Target, Cell Wall Hydrolase from Nitrosomonas: MGFRSQILVTSLAAICVLNRTASALEVKATRQSAVLDCNVVRRDETICLACNIYFEARGESLRTQTKVARVTLERLDNPAYPRTLCGVVWQPHQFSWTRDGKTDKVYDGDAWARALFLAGTMISDHRFGNKYINSDKAMNGVLWCHSKKVKPKWSHKMRPHVTDGGHIFYRKR
Starting binder, an 80-residue minibinder and the first template: MSIEERLRREFRELFAGEDDPFIVEVMIDYLVELFKDLLKYVRGPFSEEDEEEAREFLESKGVPSPLANVMIRYLKEAKR

Modelled complex:
Amino acid sequence: MGFRSQILVTSLAAICVLNRTASALEVKATRQSAVLDCNVVRRDETICLACNIYFEARGESLRTQTKVARVTLERLDNPAYPRTLCGVVWQPHQFSWTRDGKTDKVYDGDAWARALFLAGTMISDHRFGNKYINSDKAMNGVLWCHSKKVKPKWSHKMRPHVTDGGHIFYRKR
Amino acid sequence: MSIEERLRREFRELFAGEDDPFIVEVMIDYLVELFKDLLKYVRGPFSEEDEEEAREFLESKGVPSPLANVMIRYLKEAKR
């Protein structure tokens, strides 16, 4: 009774210490203060659109963010593109932020909340026929955009269609 | 003023200073849609459990805390 019972108690105590160590490592990981890692959550349609708004346009006005998100919805409705919103956002070589693992983490909670709310609003309108926030006909067929801070090679042979805030938008001519 | 009219007015105040009033009004329409959905879901007086579920729902839609707090206050009023 005494010798076997003492061994079992010692073994349980060692397990508790290991669990406390694992908890400390888990707390350390969450101290990086990321709201979300977009690369980990690639199946939620609203999160996928919000991630794209956040990394492409988080410093822009609601109007410009709406146009950036509208490009993604125009692609979703185009048969040449993937049939899911997450498929469109994570399509290889389409958005530079998706190729840099360190830039997929969201740290600005206020910008994230705005991006997420806008994404939900736009997905709802898209589901119900694009009657409200998605109704800007100037954005029909607009499949490409970039920040004014960059000059992608593909844009050199295209004429700007719409310019809004810090972004330039293009459709096929 | 109806609860919906007061709710819309408080939402507009929280959006004060935004550049595009058309986008703001459409976002407010979406918020009121969510409010009406929550009203239909809650069958009786608004309990602490109902409040917790409503906050989780609103967070899943990306509703910022200031707007969610306003909405919860009006849900409590509508359900007594």

All structures and binding changes described here are computed by a prediction model; none has been measured in a lab.

## Trial 1: I23V + L31I

Both mutations fall on the binder's helix 2. In the template, I23 nestles against target L62, R63 and I133, while L31 presses on target F117. Each swap keeps a greasy, branched side chain: valine is one carbon shorter than isoleucine, and isoleucine moves leucine's branch point.

Variant I23V + L31I is predicted to be affinity-lowering, so the template stays. The model finds no reliable placement for the mutant. A likely reason is poorer filling of the hydrophobic contacts, but the pair cannot be separated.

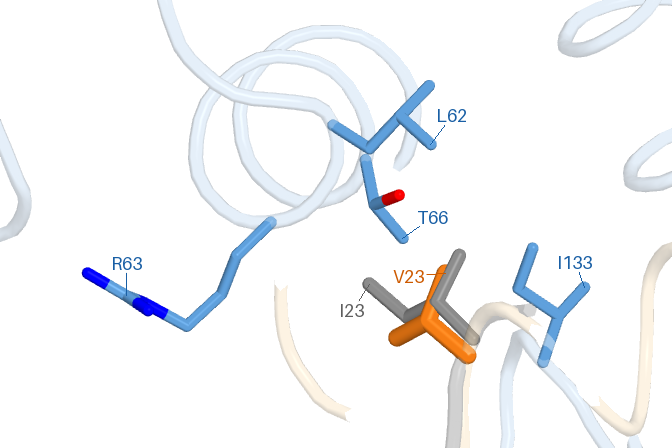
Close-up of I23V, with the old side chain in gray, the new one in orange and target residues L62, R63, T66 and I133 in blue. Each close-up shows one of several predicted models, with close polar atoms joined by dashes; the text goes by what most predictions agree on, which may be fewer bonds.

## Trial 2: Y30F

Y30, also on helix 2, lies against target F117, G120, T121 and S124. Phenylalanine keeps the aromatic ring and removes only the hydroxyl.

Assessed by prediction, the Y30F binder underperforms the template, which is kept. No dependable pose emerges. Since the hydroxyl is the only thing removed, it probably matters beside polar neighbors such as T121 and S124.

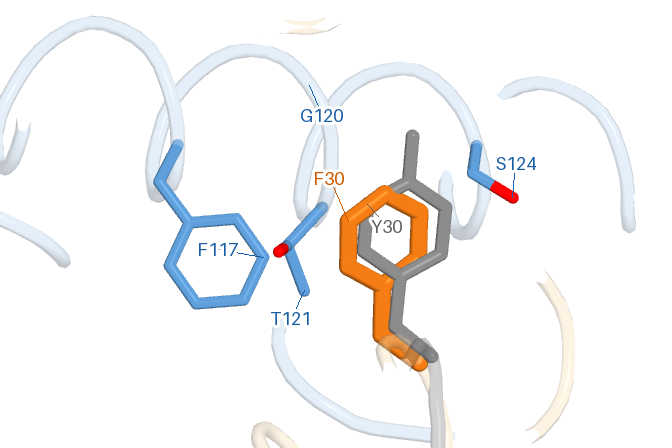
Close-up of Y30F, with target residues F117, G120, T121 and S124.

## Trial 3: L38I

L38 sits further along helix 2 and has no steady contact with the target. The mutation exchanges one hydrophobic side chain for another of equal size.

In this binder, L38I is not expected to alter binding, and the template is unchanged. I38 makes no steady target contact either, which probably explains the indifference.

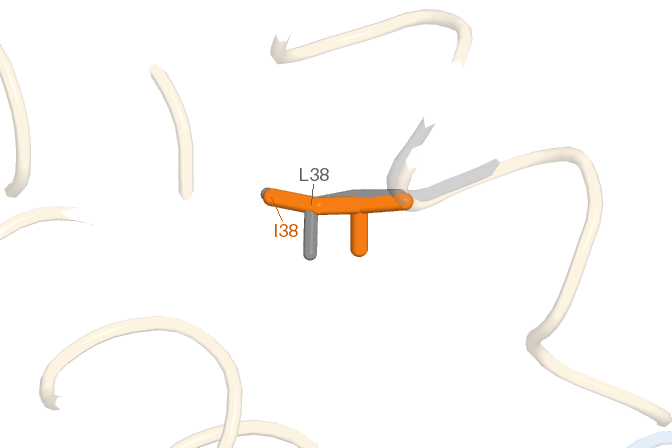
Close-up of L38I, where no target residue is close enough to be drawn.

## Trial 4: D19L + Y30Q + V63F

Three positions change at once. D19, in a loop, has no steady target contact. Y30 has the contacts described above, and glutamine would replace its ring with a polar chain. V63, in a loop before helix 4, touches target F117, and phenylalanine would make it larger and aromatic.

The modelled interaction made by this mutant loses strength against the template, which remains in place. Again the model gives no trustworthy pose. The loss of tyrosine's ring is a plausible cause, but three simultaneous mutations leave the blame open.

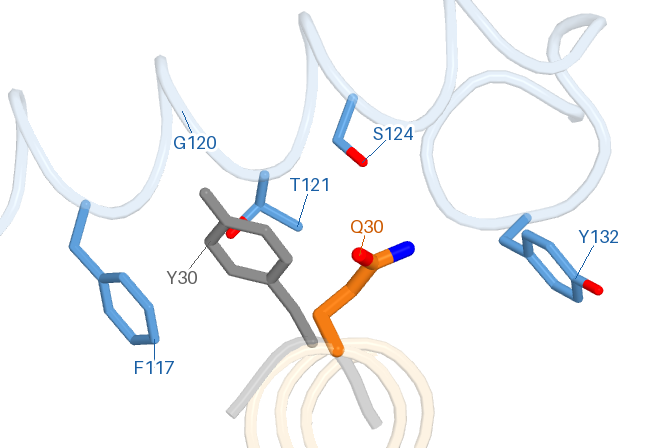
Close-up of Y30Q, with target residues F117, G120, T121, S124 and Y132.

## Trial 5: G62M

G62 is the loop residue just before V63. It makes only slight contact with target A113, L116 and F117. Methionine adds a long, flexible, hydrophobic side chain where there was none.

Binding-wise, the G62M mutant is predicted to be impaired, and the template stays. No clear pose is found. The likely problem is size: the loop runs close to the target here, leaving little space for a side chain.

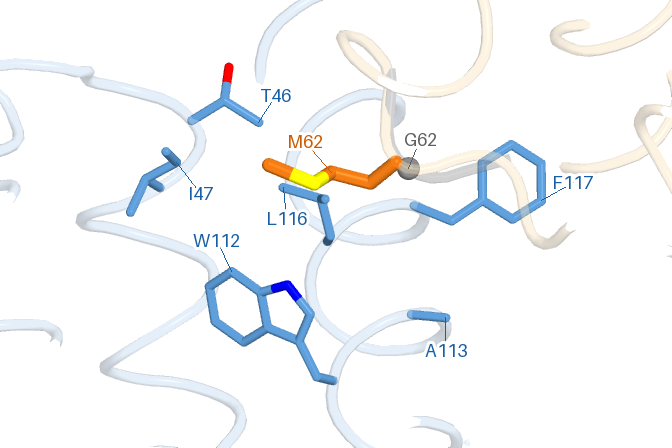
Close-up of G62M, with target residues T46, I47, W112, A113, L116 and F117.

## Trial 6: I23L + V63F

I23 touches target L62, R63 and I133; V63 touches target F117. Leucine keeps position 23 hydrophobic with a different shape, and V63F returns, now without D19L and Y30Q.

For binding to the target, I23L + V63F is predicted to be beneficial, and this mutant becomes the template. L23 keeps all three contacts, while F63 reaches target L116 as well as F117. The pose shifts: L14 and F15 now meet F117, and E18 forms a salt bridge with target R114, while Y30 and P64 lose their contact with F117 and V26 loses I133. The larger aromatic ring at 63 may help, though the pair leaves this unproven.

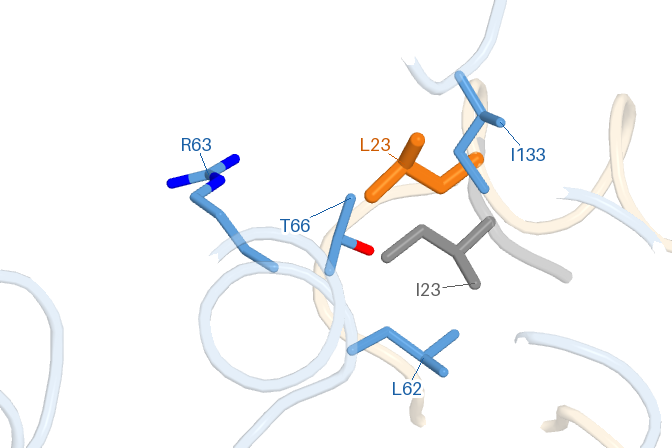
Close-up of I23L, with target residues L62, R63, T66 and I133.

## Trial 7: M27H

M27, in the middle of helix 2, contacts target L62, F117, L118 and T121. Histidine is a polar ring in place of a flexible, hydrophobic chain.

Variant M27H is predicted to be strongly affinity-lowering, so the template is retained. The model cannot place it with confidence. A polar side chain probably suits this largely hydrophobic surface poorly.

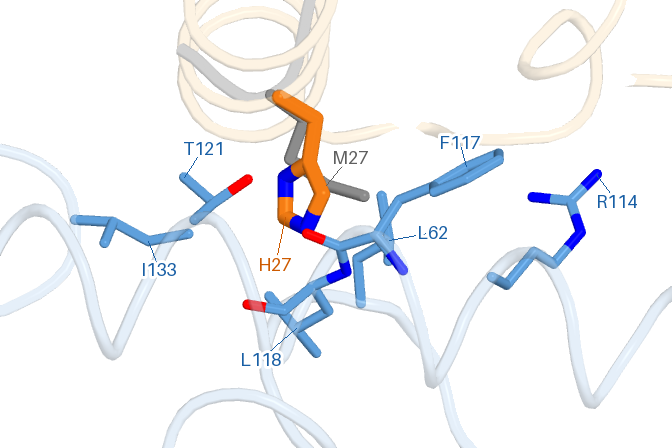
Close-up of M27H, with target residues L62, R114, F117, L118, T121 and I133.

## Trial 8: L23I

This mutation restores the starting residue at position 23, while F63 stays. L23 touches target L62, R63 and I133.

Assessed by prediction, the L23I binder outperforms the template by a wide margin and replaces it. I23 touches the same three residues, and P64 even loses a contact with target A113, so the contacts do not explain the gain. The comparison is still instructive: the new template differs from the starting binder only by V63F, so that mutation is predicted to help on its own.

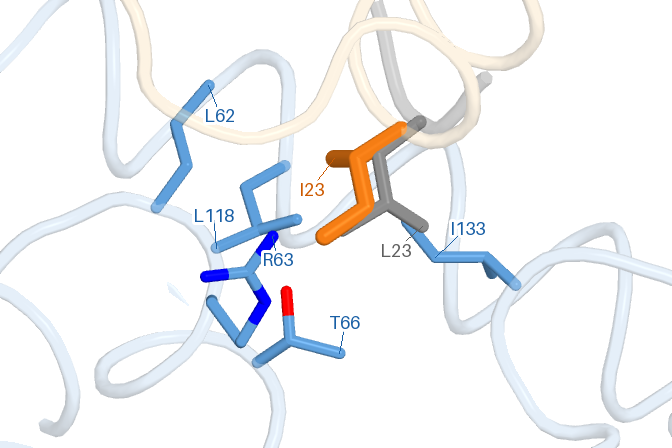
Close-up of L23I, with target residues L62, R63, T66, L118 and I133.

## Trial 9: Y30L + K36Q + G62E

Y30 now touches target G120, T121 and S124. K36, on helix 2, has no steady target contact. G62 makes a hydrogen bond to target W112 through its own backbone. The mutations bring a hydrophobic chain to 30, a neutral one to 36 and a charged one to 62.

In this binder, the trio is expected to reduce binding severely, and the template stands. No reliable pose results. Glutamate at 62 adds both bulk and charge at a tight spot, a possible cause that the other two mutations obscure.

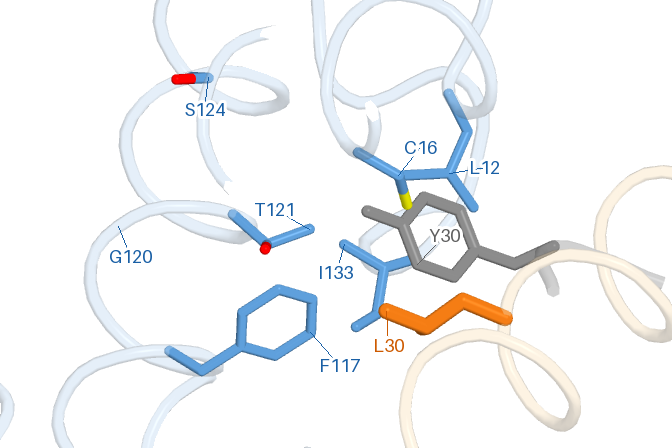
Close-up of Y30L, with target residues L12, C16, F117, G120, T121, S124 and I133.

## Trial 10: L31W + K40I + S60L

L31 touches target F117, K40 grazes target L8, and S60, on helix 3, hydrogen-bonds with target S23. Tryptophan enlarges position 31, while the other two mutations replace polar side chains with hydrophobic ones.

The modelled interaction made by this mutant loses strength against the template, which is kept. Yet W31 gains hydrogen bonds to T121 and to the backbone of F117, and F11, F15 and E18 find new contacts. Against that, L60 gives up the bond to S23, F63 leaves F117 and V26 leaves T121. The lost polar contact at 60 may contribute, but new contacts evidently do not guarantee a better prediction.

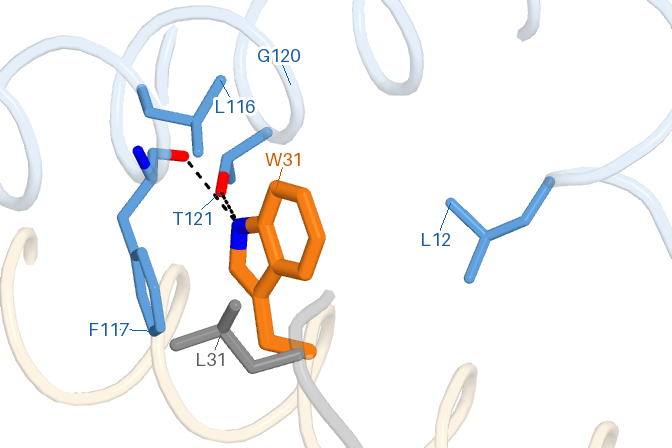
Close-up of L31W, with target residues L12, L116, F117, G120 and T121.

## Trial 11: Y41D + L67F

Y41, near the end of helix 2, only brushes target C16. L67, on helix 4, rests on target F117. One mutation swaps a ring for a small negative charge; the other swaps an aliphatic chain for a ring.

Binding-wise, the Y41D + L67F mutant is predicted to be improved, and it becomes the template. D41 now touches target F3, and F67 stays on F117. As the pose shifts, D20 trades its salt bridge with R63 for contact with L62, P64 regains A113, and L14 and E18 lose contacts. Ring-to-ring contact between F67 and F117 may help, but neither mutation is tested alone.

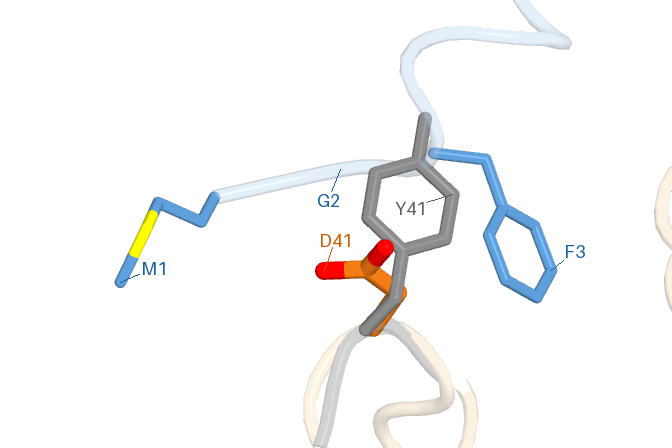
Close-up of Y41D, with target residues M1, G2 and F3.

## Trial 12: G62I + F63M

G62 lies lightly against target V35, W112 and L116, and F63 contacts target F117. Isoleucine adds a branched side chain at 62; methionine replaces the ring at 63 with a flexible chain.

For binding to the target, G62I + F63M is predicted to be strongly detrimental, so the template remains. The pose is unreliable. Added bulk at 62 and the lost ring at 63 could each contribute, and the pair does not separate them.

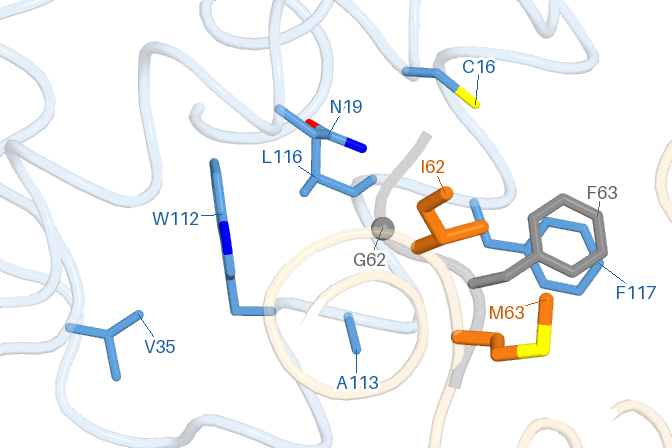
Close-up of G62I and F63M, with target residues C16, N19, V35, W112, A113, L116 and F117.

## Trial 13: D19N + V26D

D19 touches target S61, and V26, on helix 2, touches target T121. Asparagine removes a negative charge at 19, while aspartate introduces one at 26.

Variant D19N + V26D is predicted to be strongly affinity-lowering, and the template is kept. N19 loses its steady contact, E18 leaves R114, and D26 turns to target Y132 and I133. A charge against hydrophobic I133 is probably unfavorable, though D19N may share the blame.

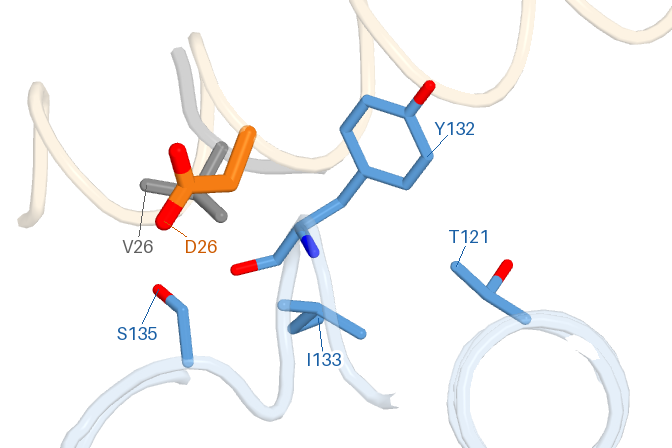
Close-up of V26D, with target residues T121, Y132, I133 and S135.

## Trial 14: V26A + F57W + P66S

V26 touches target T121. F57, on helix 3, and P66, on helix 4, have no steady target contact. The mutations shrink position 26, enlarge the aromatic at 57 and put a small polar residue at 66.

Assessed by prediction, this binder outperforms the template and takes its place. A26 now meets target Y132 and I133, F22 joins it on both, and D29 hydrogen-bonds with Y132; D20 loses L62. The smaller side chain at 26 may let this part of the binder sit closer, but W57 and S66 still touch nothing steadily, and their share is unknown.

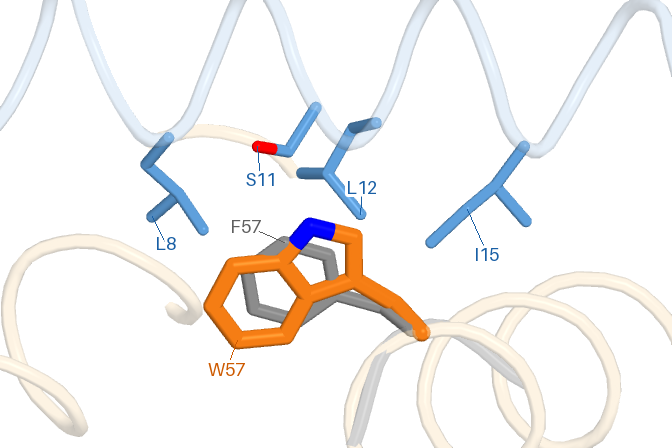
Close-up of F57W, with target residues L8, S11, L12 and I15.

## Trial 15: A26V + L34G + E53P

A26 touches target Y132 and I133. L34, on helix 2, and E53, on helix 3, have no steady target contact. Valine returns to 26, and glycine and proline enter the two helices.

In this binder, the trio is expected to reduce binding severely, so the template stays. V26 touches T121 and Y132, and D19 gains a salt bridge with R63 and hydrogen bonds to S61 and the backbone of L62. However, F22 loses I133 and D29 loses Y132. Glycine and proline both tend to weaken helices, a possible cause that the combination cannot confirm.

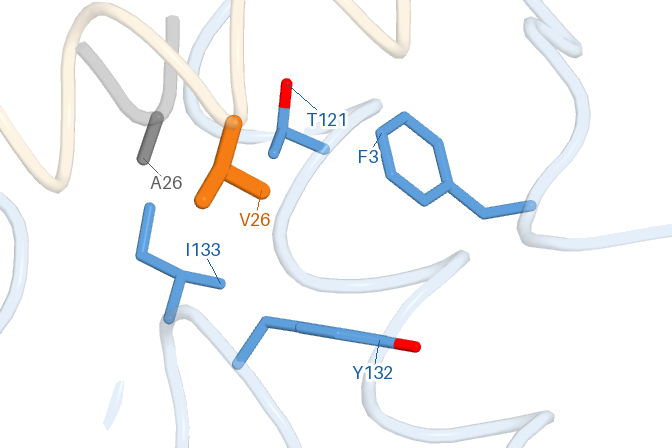
Close-up of A26V, with target residues F3, T121, Y132 and I133.

## The final design

The best design is the mutant from trial 14. It carries V26A, Y41D, F57W, V63F, P66S and L67F relative to the start, and is predicted to bind far better, with a confidently modelled interface.

Final binder: MSIEERLRREFRELFAGEDDPFIVEAMIDYLVELFKDLLKDVRGPFSEEDEEEAREWLESKGFPSSFANVMIRYLKEAKR

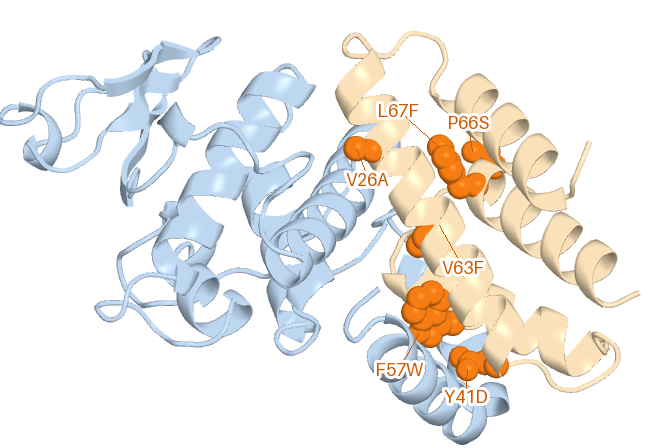
The whole final complex, with the target in pale blue, the binder in pale orange and the side chains that differ from the start as orange spheres.

## What this target wants from a binder

The predictions favor a hydrophobic core built around target F117. F15, M27, L31, F63 and F67 all touch it. Position 63 has the clearest case for an aromatic, since V63F helps on its own; F67 is promising but arrived with Y41D. Position 27 favors methionine over polar histidine. Leucine is the safe choice at 31, as isoleucine and tryptophan appear only in losing combinations.

Beside this core, position 23 favors isoleucine: leucine is clearly worse in a direct comparison, and valine fared poorly alongside L31I. Position 30 favors tyrosine, with both ring and hydroxyl. Phenylalanine alone is worse, while glutamine and leucine failed in company. Position 26 seems to want something small and uncharged near Y132 and I133, though alanine's benefit is not isolated.

Position 62 is best left as glycine. Methionine alone hurts, glutamate and isoleucine sit in poor combinations, and the glycine's backbone can bond to W112.

At the edges, charge and polarity appear useful: E18 pairs with target R114, K61 with target D44, and D29 hydrogen-bonds with Y132. These three were never mutated, so their value is inferred from contacts alone. Finally, the predictions advise against bulk at 62, polar or charged groups facing the hydrophobic patch and, more tentatively, glycine or proline within the helices.